Substitutions in a minibinder against a TfoX N-terminal domain-containing protein

The target was a TfoX N-terminal domain-containing protein from Subtercola boreus, and the sequence used may represent a single domain of it. The binder was a helical minibinder of 88 residues.

Target sequence: MPTTEELFEALAAELLAQGAERSQMMGRPMFAVNGRMFACLSNDRLGVRLGAGTPELADALAVPGATLFSPGASKNGGGHRVWRDWASLPASAADAWPDVAGAALRHRLA

Starting binder sequence: SSLFDQLLDELGPEVVKYFKKNHPDDYKNLKNAADDAKDDDPDAQKALRKLKKAIRKAKKKYGKKNGKKIIDGIKPYILEFHDALAAQ

Structure prediction before any mutation:
């Protein structure tokens, strides 16, 4: 079974072909377009920016295991502010990652 | 943005030079997030205050010109600041 990092790297190949930039923030992997982050890997989950109130965010949150994104939370708890524009998808939902990340890319381009 | 300018002022020129040279993606991504964010966002202001305090503590511990030790010591606070800026 591929690791979360391997799944994120596989996603990179698809997103770079669509004009995304691979980057990082203090060692946390991220994708950006025009310098603006739209996806990242945090706590073994994919975070994607889809916009509060959008159908794309609602669709992403319907994926099993999805939640609002909370990058400050640790694996042992310790919650921080949730990002209402962002979904968080587990590696078990990696089949959905290309579609949701592609939508996030398009949101940054709009 | 004024938030990013406040960060640079707190870091000081030697640490900023180190940051830009050794962490260019982090510098760029942080500047871009700050430029997109509202300067009066309360979560961003709180995160910046915590980051400024962490910078002052790191400067006392390592010396104000030790960019490597200062940046390494404040990484979690830089990430929290970036995340507060990006959350919108």
């Amino acid at each position: 079974m591929p690791t979360t990092e391997e799944l994120f790297e596989a996603l990179a190949a698809e997103l770079l072909a669509q004009g995304a930039e691979r980057s990082q923030m203090m060692g946390r992997p991220m994708f950006a377009v025009n310098g603006r982050m739209f996806a990242c890997l945090s706590n073994d989950r994919l975070g994607v920016r889809l916009g509060a109130g959008t159908p794309e965010l609602a669709d992403a949150l319907a994926v099993p295991g999805a939640t609002l994104f909370s990058p400050g939370a640790s694996k042992n708890g310790g919650g921080h502010r949730v990002w209402r524009d962002w979904a968080s998808l587990p590696a078990s939902a990696a089949d959905a990652w290309p579609d949701v990340a592609g939508a996030a890319l398009r949101h940054r381009l709009a | 943005s004024s938030l990013f300018d406040q960060l640079l002022d707190e870091l000081g020129p030697e640490v900023v030079k180190y940051f830009k040279k050794n962490h260019p993606d982090d510098y760029k991504n942080l500047k871009n997030a700050a430029d997109d964010a509202k300067d009066d966002d309360p979560d961003a202001q709180k995160a910046l205050r915590k980051l400024k305090k962490a910078i002052r503590k790191a400067k006392k511990k390592y010396g104000k010109k030790n960019g490597k030790k200062i940046i390494d010591g404040i990484k979690p606070y830089i990430l929290e600041f970036h995340d507060a800026l990006a959350a919108q």

The site lay on the target's strands and neighbouring loops, where M25, M26, M30 and M37 formed a nonpolar surface accompanied by W83 and the positively charged R28, R36 and R81. The starting binder met it mainly through helices 3 and 5. All structures and binding outcomes described here were computed, and none was tested by experiment. Each mutant was compared with the parent sequence, meaning the best design at the time.

L79V, in binder helix 5, was predicted to be neutral. Leucine had lain against target M25, M26 and R28, whereas the shorter valine reached only M26. Binder N32 also lost its hydrogen bond and packing with target G35, and binder A86 lost contact with target W83. These losses carried no evident cost, but without a gain L79 was retained.

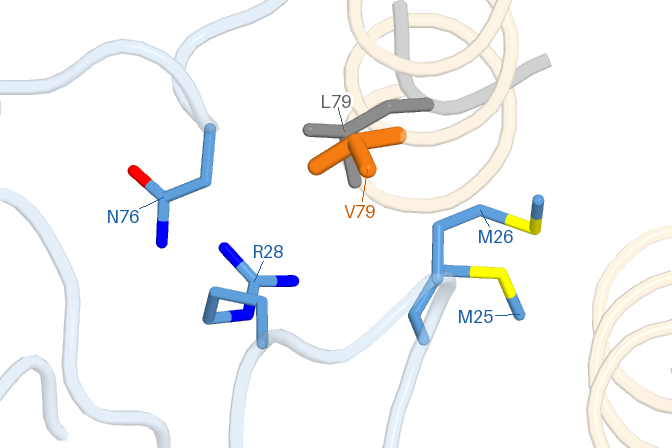
L79V beside target M25, M26, R28 and N76, with the old side chain in gray, the new one in orange and target residues in blue. Dashes in these pictures mark polar contacts in a single prediction; the text follows the consensus of the predictions, so the two can differ.

Versus the parent sequence, the H82P mutant was predicted to be a far weaker binder. The histidine in helix 5 had rested on target M25 and M37, and with proline the binder could not be placed reliably. Proline lacks the backbone amide hydrogen that a helix needs, so it probably disturbed helix 5 as well as removing those contacts. It was discarded.

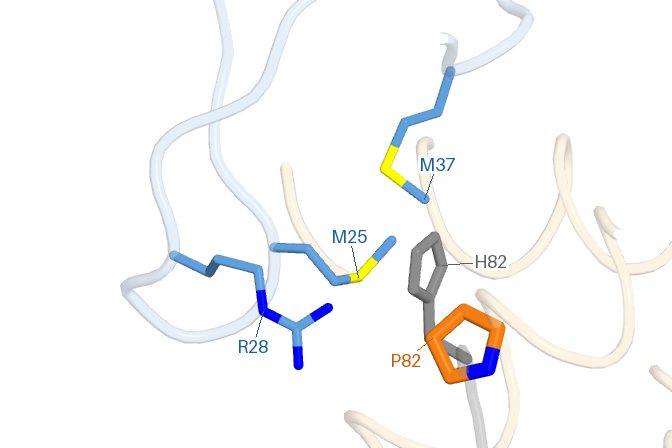
H82P with target M25, R28 and M37.

When A87F was made near the end of helix 5, predicted binding went up. Alanine had touched only target W83. Phenylalanine reached target R28, M37, C40, F69, P71, W83 and W86, and its backbone formed a hydrogen bond with W86. Filling this largely nonpolar, aromatic pocket apparently outweighed the loss of the contacts that binder D83 and A86 had made with target W83. The A87F mutant became the parent sequence.

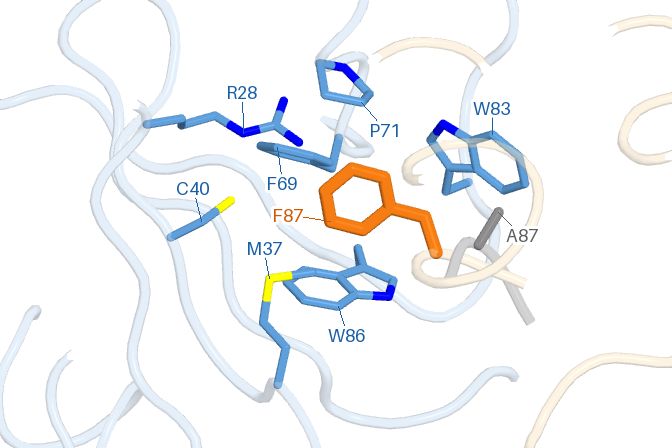
A87F among target R28, M37, C40, F69, P71, W83 and W86.

The predicted effect of F87G was, in a word, unfavorable. With no side chain to fill the pocket, glycine only grazed target R81, W83 and D85, and the binder shifted. Binder D83 and A86 returned to target W83 and binder D36 packed against target R36, while binder L79 left target M25. The gains seemed insufficient to replace the ring, and F87 was kept.

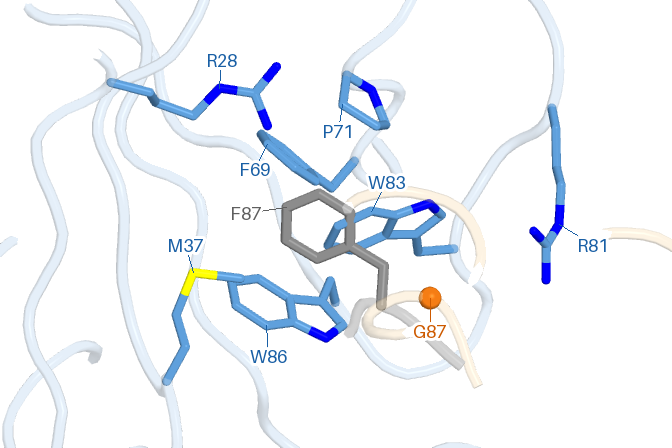
F87G with target R28, M37, F69, P71, R81, W83 and W86.

Against the same parent sequence, G67P/F87G was modelled as a much weaker binder. Binder position 67, in helix 5, made no consistent target contact as either glycine or proline. The binder moved, and G87 gave up the pocket for marginal contact with target R36 and R108. Since F87G alone had cost less, the proline probably added a penalty, perhaps by straining the backbone. The pair was dropped.

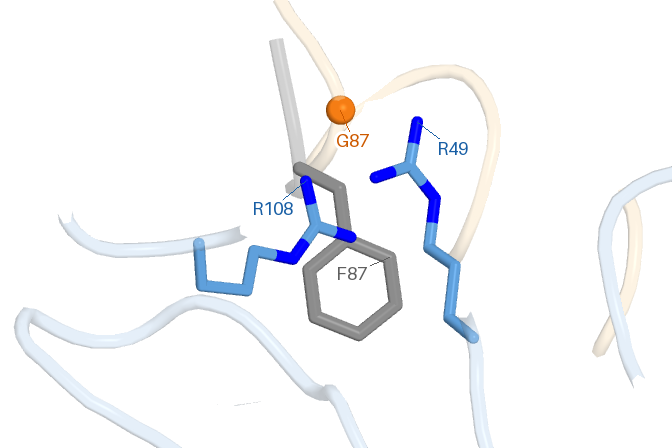
F87G in the G67P/F87G mutant, with the old binder laid onto the new pose and target R49 and R108 drawn.

With K75I in helix 5, predicted binding stayed about level. Lysine had contacted target M26, and isoleucine contacted both M26 and R28, although the binder adopted a different pose. The similar outcome therefore did not show that the two side chains were interchangeable within one arrangement. The parent sequence kept K75.

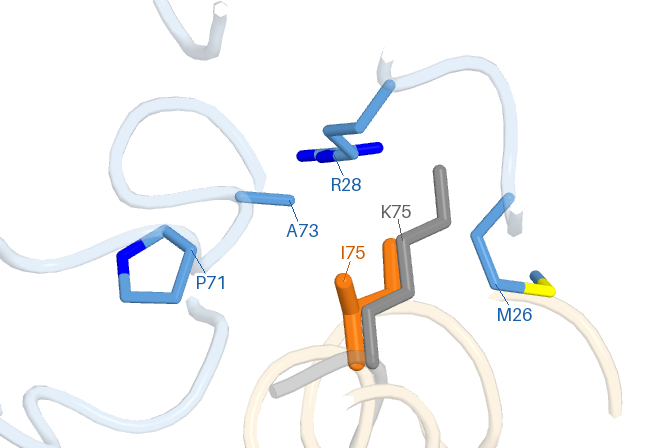
K75I with target M26, R28, P71 and A73, the old binder laid onto the new pose.

H82F was, by prediction, a large improvement. Phenylalanine sat against target M25 and M37, just as histidine had, so new partners did not explain the gain. A likely reason was the chemical match, since flexible, sulfur-containing methionine side chains pack well around a nonpolar aromatic ring, whereas histidine has polar nitrogens that are costly to bury. H82F joined A87F in the parent sequence.

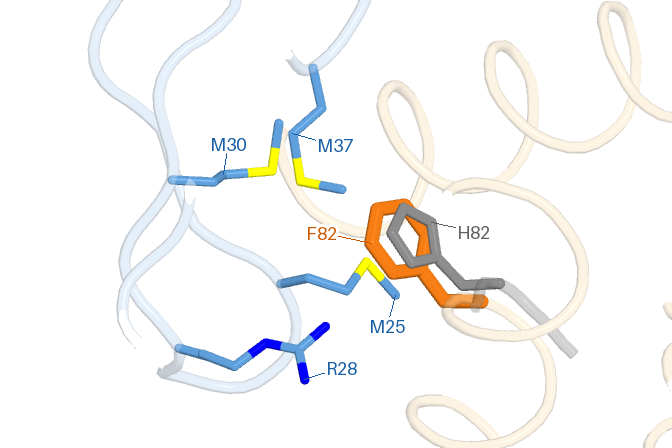
H82F with target M25, R28, M30 and M37.

Relative to this new parent sequence, I78F/F87K was expected to bind far more weakly. Binder position 78, in helix 5, stayed on target M26. At position 87, lysine kept only target W83 from the pocket, and the backbones of binder K87 and Q88 formed hydrogen bonds with target R49. A charged side chain may have suited the pocket poorly, or the larger F78 may have crowded target M26, but the effects were not separated. Neither substitution was kept.

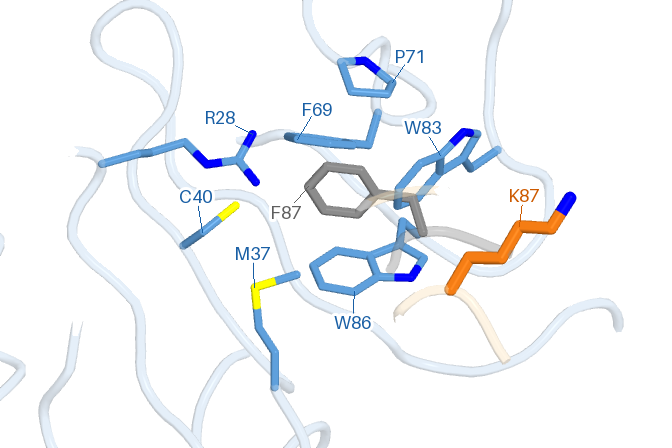
F87K in the I78F/F87K mutant, with target R28, M37, C40, F69, P71, W83 and W86.

On introducing N29L/K75Y, predicted binding fell sharply. Binder N29, in helix 3, had formed hydrogen bonds with target S23 and the backbone of Q24 while touching M30. Leucine lay against target M25 and M30 but could supply neither bond. Binder Y75 stayed on target M26 and added a hydrogen bond to its backbone, and binder L79 lost target M25. The missing asparagine bonds were a plausible cause, though the tyrosine could have contributed. The mutant was set aside.

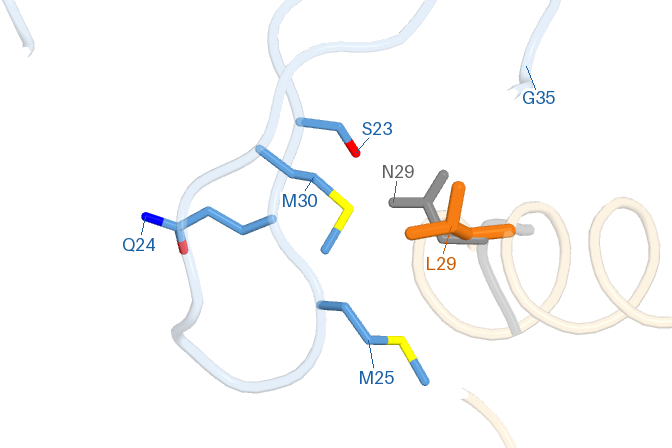
N29L in the N29L/K75Y mutant, with target S23, Q24, M25, M30 and G35.

The computed verdict on L30G/D43E was that it was worse. In helix 3, glycine all but lost the leucine's contact with target M25, and in helix 4, glutamate touched target R81 without the aspartate's salt bridge. Binder D26 and L79 also left target M25, and binder F82 left target M37. New contacts from binder L79 and F82 to target M26, and from binder A86 to target M25, apparently did not compensate. The parent sequence was unchanged.

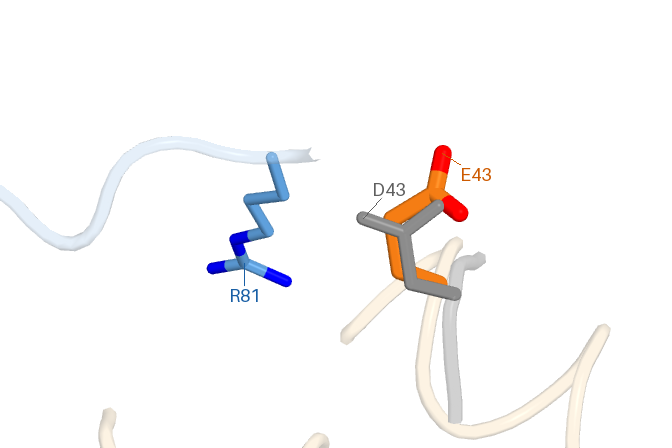
D43E in the L30G/D43E mutant, with target R81.

Compared with the parent sequence, D36E/F87G was predicted to be the stronger binder. In helix 3, D36 had formed a salt bridge with target R36, and the longer glutamate paired with target R108 instead. Glycine vacated the pocket and only brushed target W83, while binder D83 and A86 regained that tryptophan and binder L79 moved from target M25 to M26. Because F87G alone had been unfavorable, the new salt bridge was a reasonable explanation. However, that earlier mutant lacked F82, and D36E was never tested alone. Both substitutions were carried forward alongside H82F.

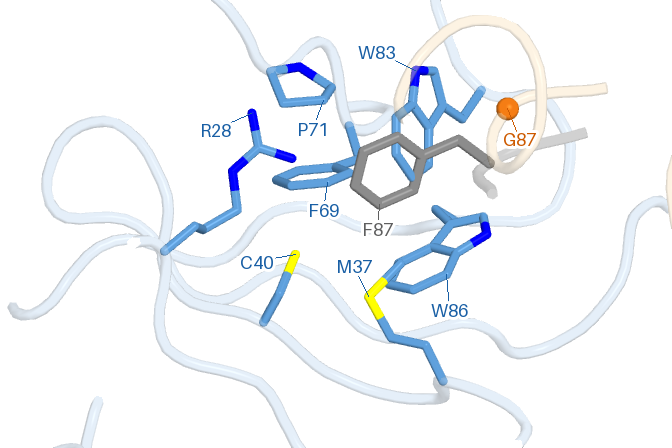
F87G in the D36E/F87G mutant, with target R28, M37, C40, F69, P71, W83 and W86.

When D83K was made in helix 5, modelled binding dropped steeply. Aspartate had formed a salt bridge with target R28 and lain against target W83. Lysine touched target P71 and W83 but lost the bridge, and placing a positive charge near the arginine probably added repulsion. D83 was retained.

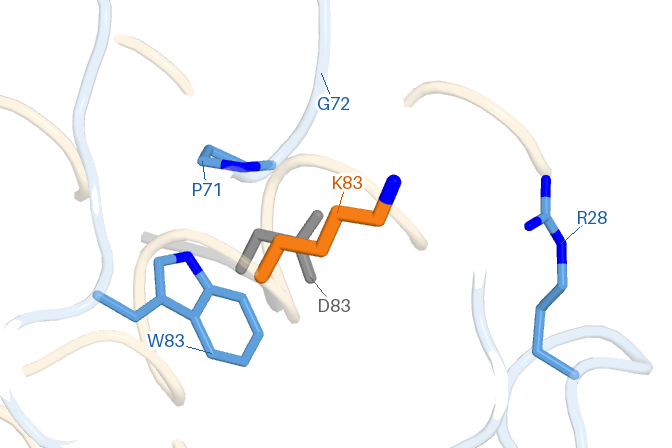
D83K with target R28, P71, G72 and W83.

L30V was best summed up as neutral in the predictions. Like leucine, valine packed from helix 3 against target M25, suggesting that a smaller branched, nonpolar side chain was sufficient there. The parent sequence kept L30.

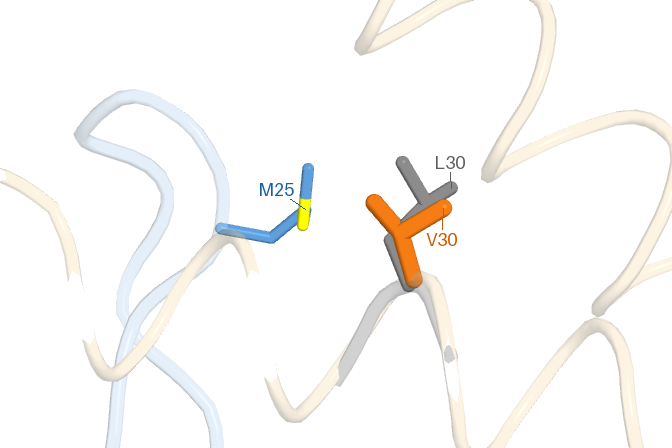
L30V with target M25.

Versus the parent sequence, the single D43E mutant was predicted to bind about equally well. Glutamate remained against target R81 but lost the salt bridge, which therefore seemed to contribute little. This pointed to L30G as the likelier source of the loss in L30G/D43E, although the parent sequence had since changed. D43E was not adopted.

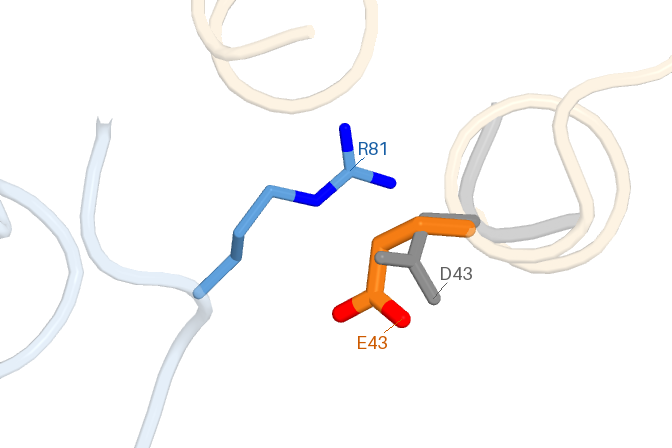
D43E with target R81.

With A86L in helix 5, predicted binding went down by a wide margin. Alanine had contacted target W83. Leucine kept that contact and added target M37, while binder D83 gained target P71. The added contacts did not account for the loss, though the larger side chain may have crowded a closely fitting spot. A86 stayed.

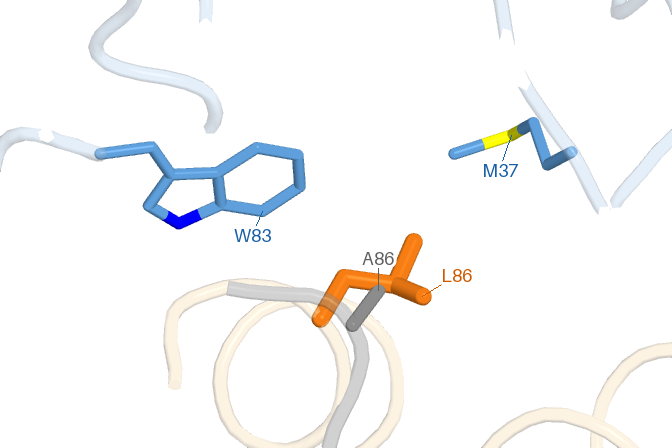
A86L with target M37 and W83.

In short, L30Y was predicted to be far worse. Tyrosine contacted target M25 as leucine had, so the contacts offered no explanation. Given that valine was tolerated, the bulk or the polar hydroxyl of tyrosine may have fitted poorly at this helix 3 position. It was rejected.

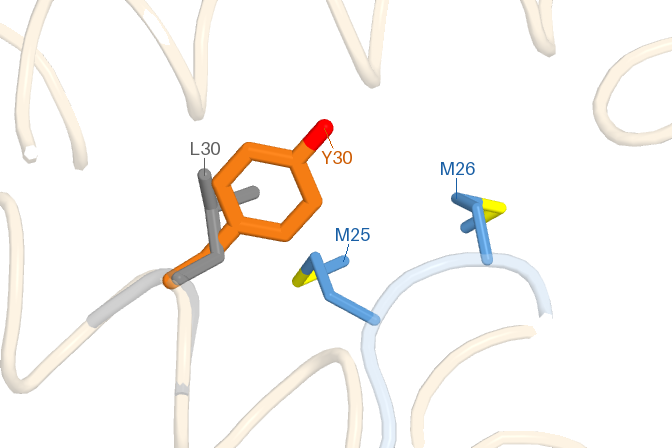
L30Y with target M25 and M26.

The best design overall came from the D36E/F87G mutant and differed from the start by D36E/H82F/A87G. It was predicted to bind far better than the starting design, and its interface was modelled with confidence.

Final binder sequence: SSLFDQLLDELGPEVVKYFKKNHPDDYKNLKNAADEAKDDDPDAQKALRKLKKAIRKAKKKYGKKNGKKIIDGIKPYILEFFDALAGQ

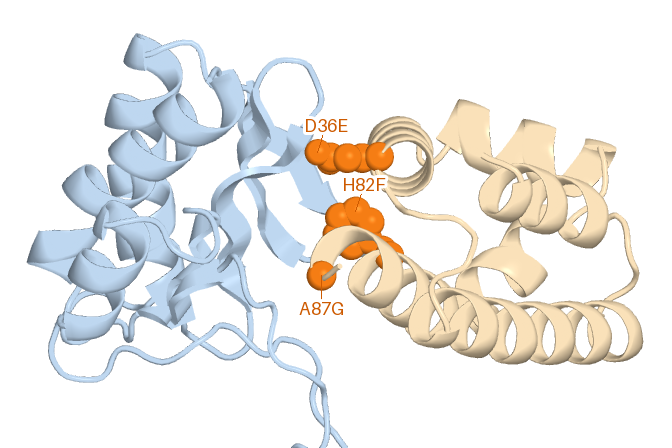
The whole final complex, with the target in pale blue, the binder in pale orange and the side chains that differ from the start as orange spheres.

Overall, the predictions favored a binder that covered the target's methionines with nonpolar side chains of suitable size. The clearest preference was for phenylalanine at binder position 82, against target M25 and M37, supported by leucine or valine at binder position 30. Binder F19, D26, K75, I78 and L79 surrounded target M26, and positions 75 and 79 tolerated isoleucine and valine, respectively. Next to target W83, binder position 86 fared much better as alanine than as leucine. Phenylalanine at binder position 87 helped in an early background, although the best design did without it.

Among polar contacts, the predictions favored aspartate at binder position 83, opposite target R28. With less certainty, because the evidence came from double mutants, they favored asparagine at binder position 29 for hydrogen bonds to target S23 and Q24, and glutamate at binder position 36 for a salt bridge to target R108. The salt bridge to target R81 appeared dispensable. They disfavored proline in helix 5, positive charge at binder position 83, added bulk at positions 30 and 86, and probably the loss of the side chain at position 30.